User: The target is a bacterial response regulator: MTSEAKRILVIEDDQQVRKLFQVKLSRLGYVVDEASDGNEGLSSCQKNRYDLVITDLVMPEKEGIETIIELKKDYSDIKIIAISGGGRLDPSNYLNIAKKLGANRVFTKPVEWDQMIEAVEKLTSEA
The starting nanobody, numbered sequentially along its chain, is: QVKLEESGGGLVQAGGSLRLSCAASERFAMSDATAWFRQAPGAEREFVAVILGRRDRAYYADSVKGRFTISRDNAKVTVYLQMNNLKREDTAVYFCAVFIKRRSGGQMPVATYWGQGTQVTVSS

Expert: Every structure and binding outcome here is computed, and none is measured.

User: What does K101→G do in the nanobody's CDR3?

Expert: K101 rests against target V58, hydrogen-bonds to the M59 backbone and forms a salt bridge with E63. The substitution is predicted to destabilize the complex, so the starting design remains the running best. No reliable pose emerges, but glycine probably cannot replace lysine's reach and packing.

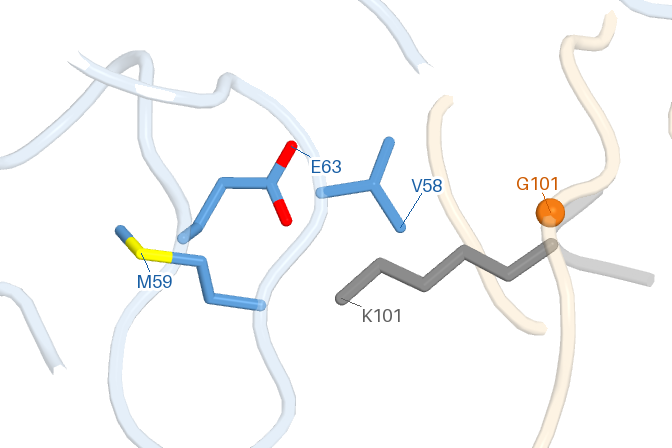
K101→G beside target V58, M59 and E63, with the old side chain gray, the new residue orange and target residues blue. Only one of the repeated predictions is pictured each time, with dashes for its possible hydrogen bonds; the text goes by what most predictions agree on, which may be fewer bonds.

User: And R57→G in CDR2?

Expert: R57 pairs with target E66 but also lies near the positive K62. Predicted affinity holds level, and the change is not kept. G57 makes no lasting contact, while binder R55 takes over the E66 salt bridge, which may compensate.

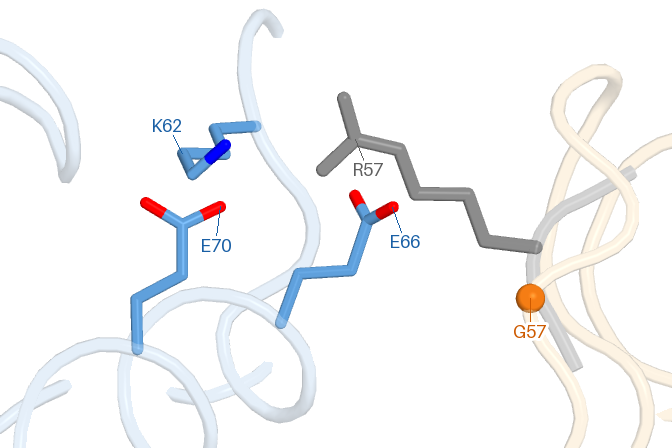
R57→G near target K62, E66 and E70.

User: What about L52→I in the same loop?

Expert: L52 lies against target E63, I65 and E66. Predicted stability is essentially unchanged, so leucine stays. Isoleucine retains E63 and I65, suggesting that this position's contact with E66 matters little.

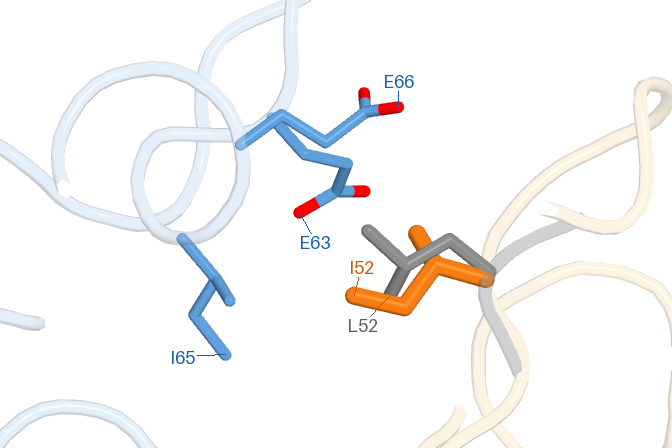
L52→I with target E63, I65 and E66.

User: Suppose Y59→E in CDR2 comes with V110→R in CDR3?

Expert: Y59 touches target E66, I69 and L101, and V110 touches target V58 and Y94. Predicted affinity falls sharply, and the pair is dropped. There is no dependable pose to inspect. Placing charges against largely nonpolar surfaces may be costly, though neither substitution can be blamed alone.

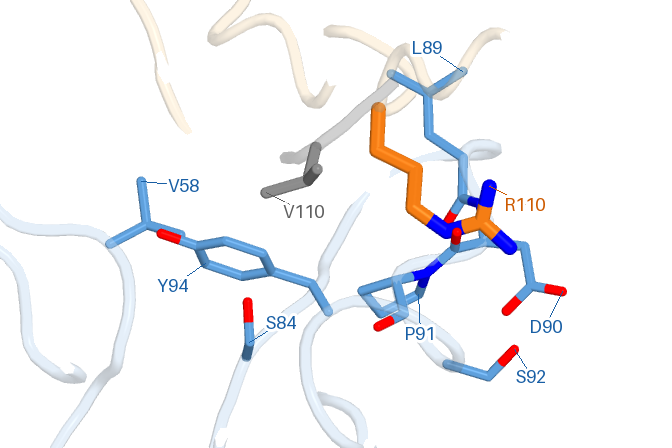
V110→R laid onto the earlier design's pose, near target V58, P91 and Y94.

User: How do F99→Y and V110→Y fare together?

Expert: In CDR3, F99 meets target N93, Y94 and I97, while V110 meets V58 and Y94. The pair is predicted to destabilize the complex greatly and is set aside. The pose is uncertain, but two enlarged side chains may crowd the area around target Y94.

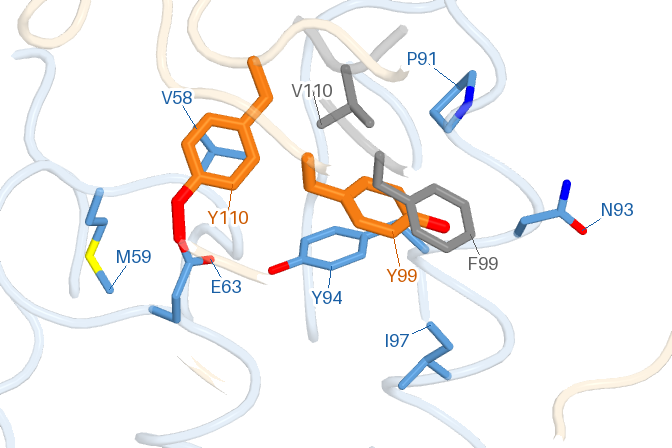
F99→Y and V110→Y among target V58, N93, Y94 and I97.

User: What does F99→W do alone?

Expert: This replaces the same phenyl ring on target N93, Y94 and I97. Predicted affinity falls steeply, so F99 stays. The variant has no convincing pose; a plausible inference is that tryptophan is too bulky for this spot on the target helix.

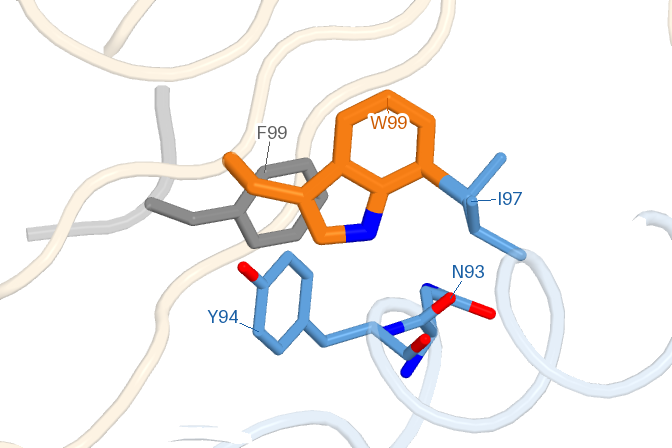
F99→W beside target N93, Y94 and I97.

User: And R54→Q in CDR2?

Expert: R54 has no consistent partner on the target. The prediction is about the same, and the running best stands. Glutamine finds no partner either, which fits a peripheral position. Binder K101 loses its hydrogen bond to target M59 without evident cost.

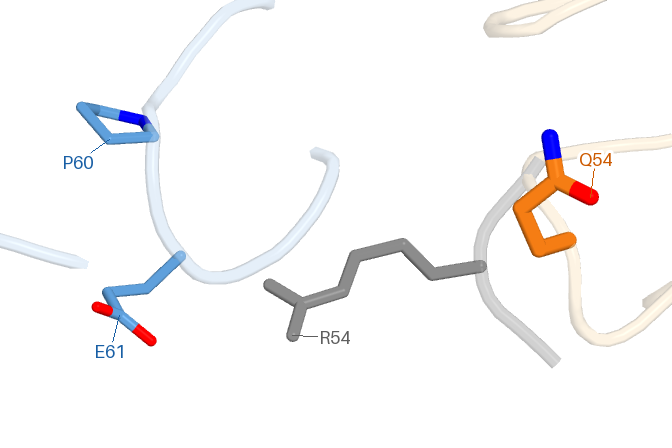
R54→Q near target P60 and E61.

User: What happens with R57→N and Y59→L, both in CDR2?

Expert: R57 bridges to target E66 near K62, and Y59 covers E66, I69 and L101. A large fall in predicted affinity follows, and neither is carried forward. No trustworthy pose results. Since position 57 tolerates glycine, leucine's shorter reach at 59 is a suspect, but this step does not isolate it.

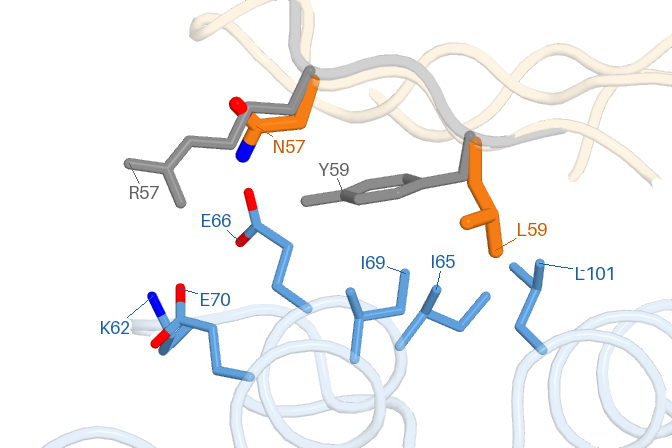
R57→N and Y59→L laid onto the earlier design's pose, near target K62, E66, I69 and L101.

User: How about L52→F?

Expert: Leucine here contacts target E63, I65 and E66. Predicted affinity hardly moves, so L52 remains. Phenylalanine touches the same residues, although binder V110 loses contact with target Y94. Position 52 seems to accept several hydrophobic shapes.

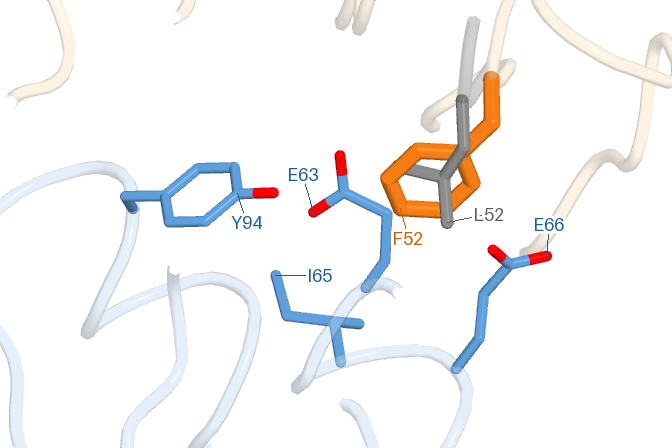
L52→F with target E63, I65, E66 and Y94.

User: What about A33→P in CDR1 with A111→D in CDR3?

Expert: A33 only grazes target Y94, as A111 does target L89. The pair is predicted to stabilize the complex and gives the new running best. P33 settles against Y94, while D111 contacts target R88 and L89, forming a salt bridge to R88 and a hydrogen bond to its backbone. Binder T112 and Y113 also engage target D90 and L89 respectively, though binder K101 loses its M59 bond and M108 leaves target P60. A closer grip on the R88 loop may explain the gain, but the credit belongs to both substitutions together.

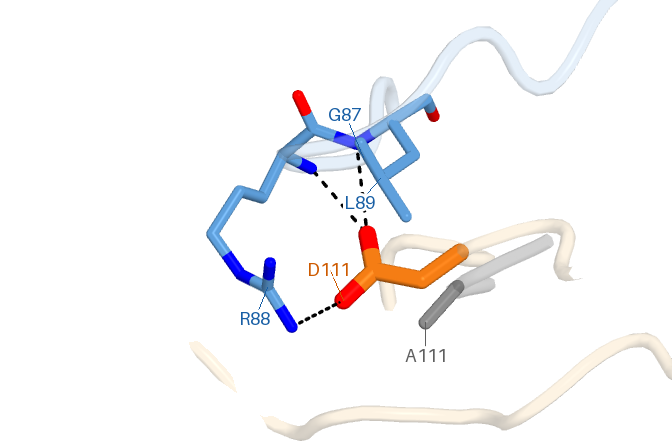
A111→D beside target G87, R88 and L89.

User: On that design, what does A58→G do?

Expert: A58, in CDR2, makes no persistent target contact. Predicted affinity rises, and G58 joins the running best. Glycine has no partner either. Binder R57 no longer sits close to the like-charged target K62, and binder Y59 leaves target E66. The loop may settle differently, but the contacts do not clearly explain the result.

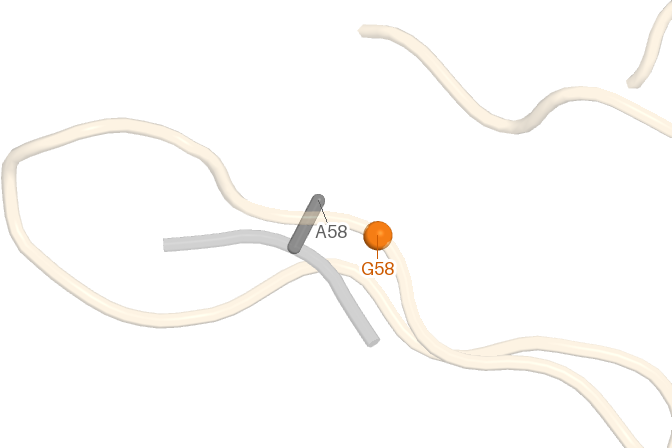
A58→G, with no target residue near enough to be drawn.

User: And P109→V in CDR3?

Expert: P109 just brushes target G85, G86 and G87. The substitution is predicted to stabilize the complex strongly and is carried forward. Valine fits against these glycines, and binder V110 gains backbone-to-backbone hydrogen bonds with G85 and G87. Binder K101 regains its bond to target M59, while the salt bridges from K101 to target E63 and D111 to target R88 disappear, as does a like-charge approach between binder R102 and R88. Removing proline's constraint probably lets CDR3 align with the accessible backbone of this glycine-rich loop.

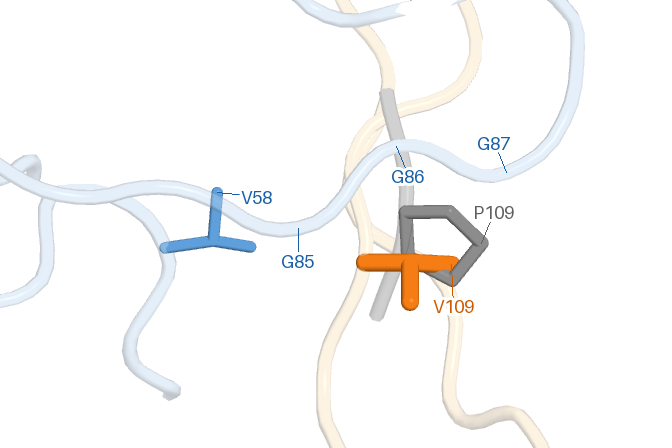
P109→V with target V58, G85, G86 and G87.

User: What does T112→S do further along CDR3?

Expert: T112 now hydrogen-bonds through its backbone to target R88 and leans on L89. Predicted affinity falls, so threonine stays. Serine scarcely reaches L89, the R88 bonds vanish, and binder V110 loses target P91. Threonine's methyl group and branched shape likely help hold this stretch in place.

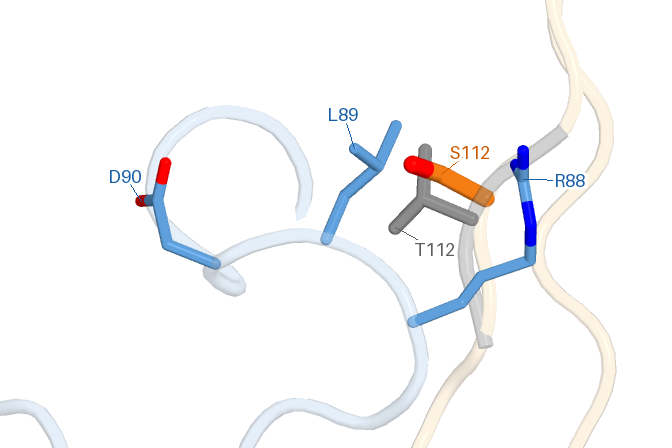
T112→S near target R88, L89 and D90.

User: How does V109→L fare?

Expert: V109 lies along target G85, G86 and G87. Leucine is predicted to destabilize the complex and is not kept. It misses G87, and the backbone bonds from binder V110 to G85 and from T112 to target R88 are lost, although binder K101 recovers its salt bridge to target E63. The longer side chain may push the two loops out of alignment.

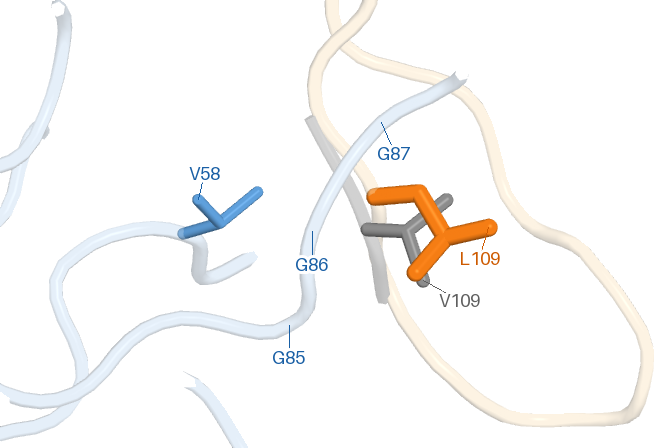
V109→L with target V58, G85, G86 and G87.

User: What about R54→K together with Y59→R?

Expert: R54 still lacks a steady partner, and Y59 rests on target I69 and L101. The predicted result is a tie, leaving the running best in place. K54 stays free, while R59 touches both I69 and L101. Arginine's long hydrocarbon stem can apparently stand in for the ring.

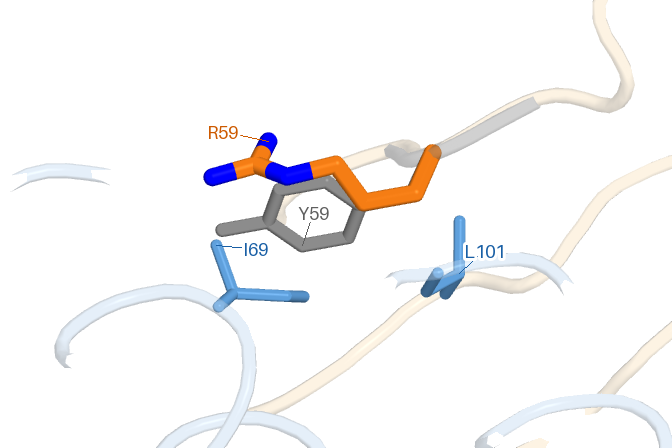
Y59→R beside target I69 and L101.

User: And F99→M with K101→F?

Expert: F99 contacts target N93, Y94 and I97, while K101 touches V58 and bonds to the M59 backbone. With both replaced, predicted affinity falls, and the pair is discarded. M99 misses N93, and F101 meets target V58, K62 and Y94 without the hydrogen bond. Among other shifts, binder D32 gains a salt bridge to K62 and binder V110 loses its bond to target G85. Lost hydrogen bonds may outweigh the new contacts, though each substitution's share is unknown.

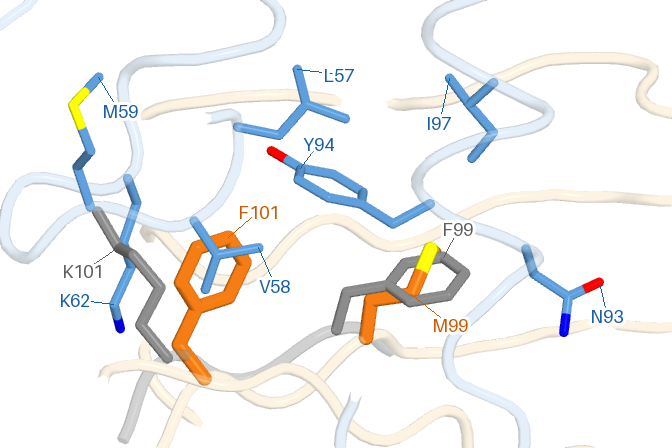
F99→M and K101→F among target V58, M59, K62, N93, Y94 and I97.

User: What does Y113→E do in CDR3?

Expert: Y113 now lies against target R88. The change is predicted to destabilize the complex, so tyrosine remains. Glutamate forms a salt bridge with R88, but binder D111 stops packing there and T112 loses its backbone bonds to it. The charge pair seems a poor trade for that close fit.

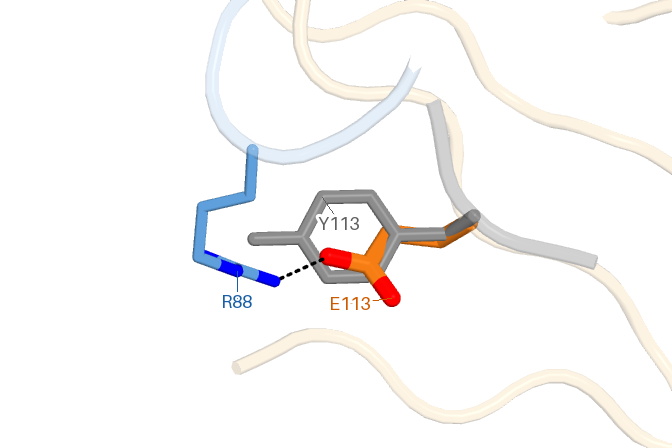
Y113→E beside target R88.

User: How about K101→I?

Expert: Lysine here touches target V58 and bonds to the M59 backbone. Predicted affinity falls, and the running best is unchanged. Isoleucine contacts target V58, K62 and Y94, and binder D32 and R54 gain salt bridges, but V109 loses target G85 and D111 no longer packs against target R88. Together with the glycine and phenylalanine variants, this suggests the site prefers a long side chain with a polar tip.

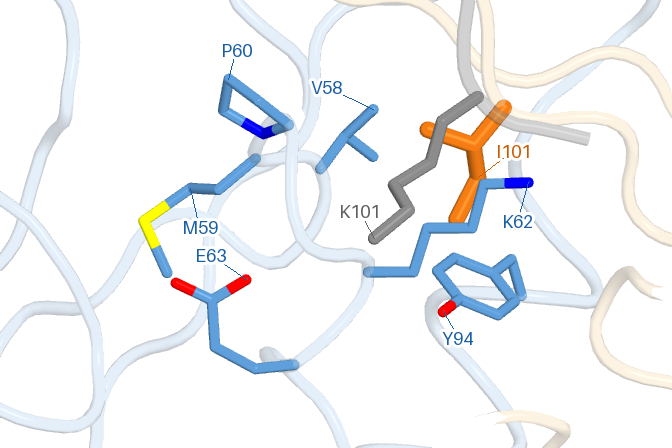
K101→I near target V58, M59, K62 and Y94.

User: Which design is best overall?

Expert: It carries A33→P, A58→G, P109→V and A111→D, and its predicted affinity is far above the starting design's, with a confidently modelled interface: QVKLEESGGGLVQAGGSLRLSCAASERFAMSDPTAWFRQAPGAEREFVAVILGRRDRGYYADSVKGRFTISRDNAKVTVYLQMNNLKREDTAVYFCAVFIKRRSGGQMVVDTYWGQGTQVTVSS

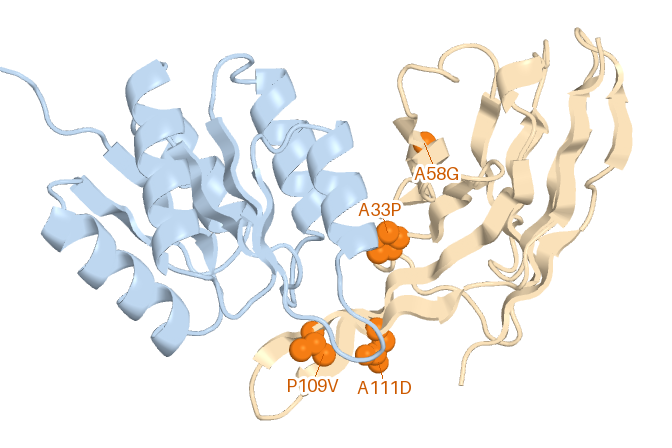
The whole final complex, with the target pale blue, the binder pale orange and side chains that differ from the start as orange spheres.

User: What does this target want from a binder?

Expert: The predictions favor a CDR3 that follows the target loop from G85 to L89 through backbone hydrogen bonds and close packing. In the binder, that means compact V109 against the glycines, V110 against target V58, P91 and Y94, branched T112 on L89 and aromatic Y113 on R88. Binder D111 is favored in combination with P33, and glycine is favored at 58.

The target helix spanning N93 to L101 is met by hydrophobic binder residues: F99, Y59 and the framework's F37, F47, V50 and W114, the framework positions being untested. Lysine is preferred at binder position 101. Positions 52, 54 and 57 allow some variation, and 59 accepts arginine alongside K54.

The predictions argue against tryptophan at 99, leucine or proline at 109, serine at 112, glutamate at 113, and glycine or hydrophobic replacements at 101. Large residues at 110 and glutamate or leucine at 59 also look unfavorable, though they appear only in paired substitutions. Overall, preserving the fit between the two loops appears to matter more than adding salt bridges.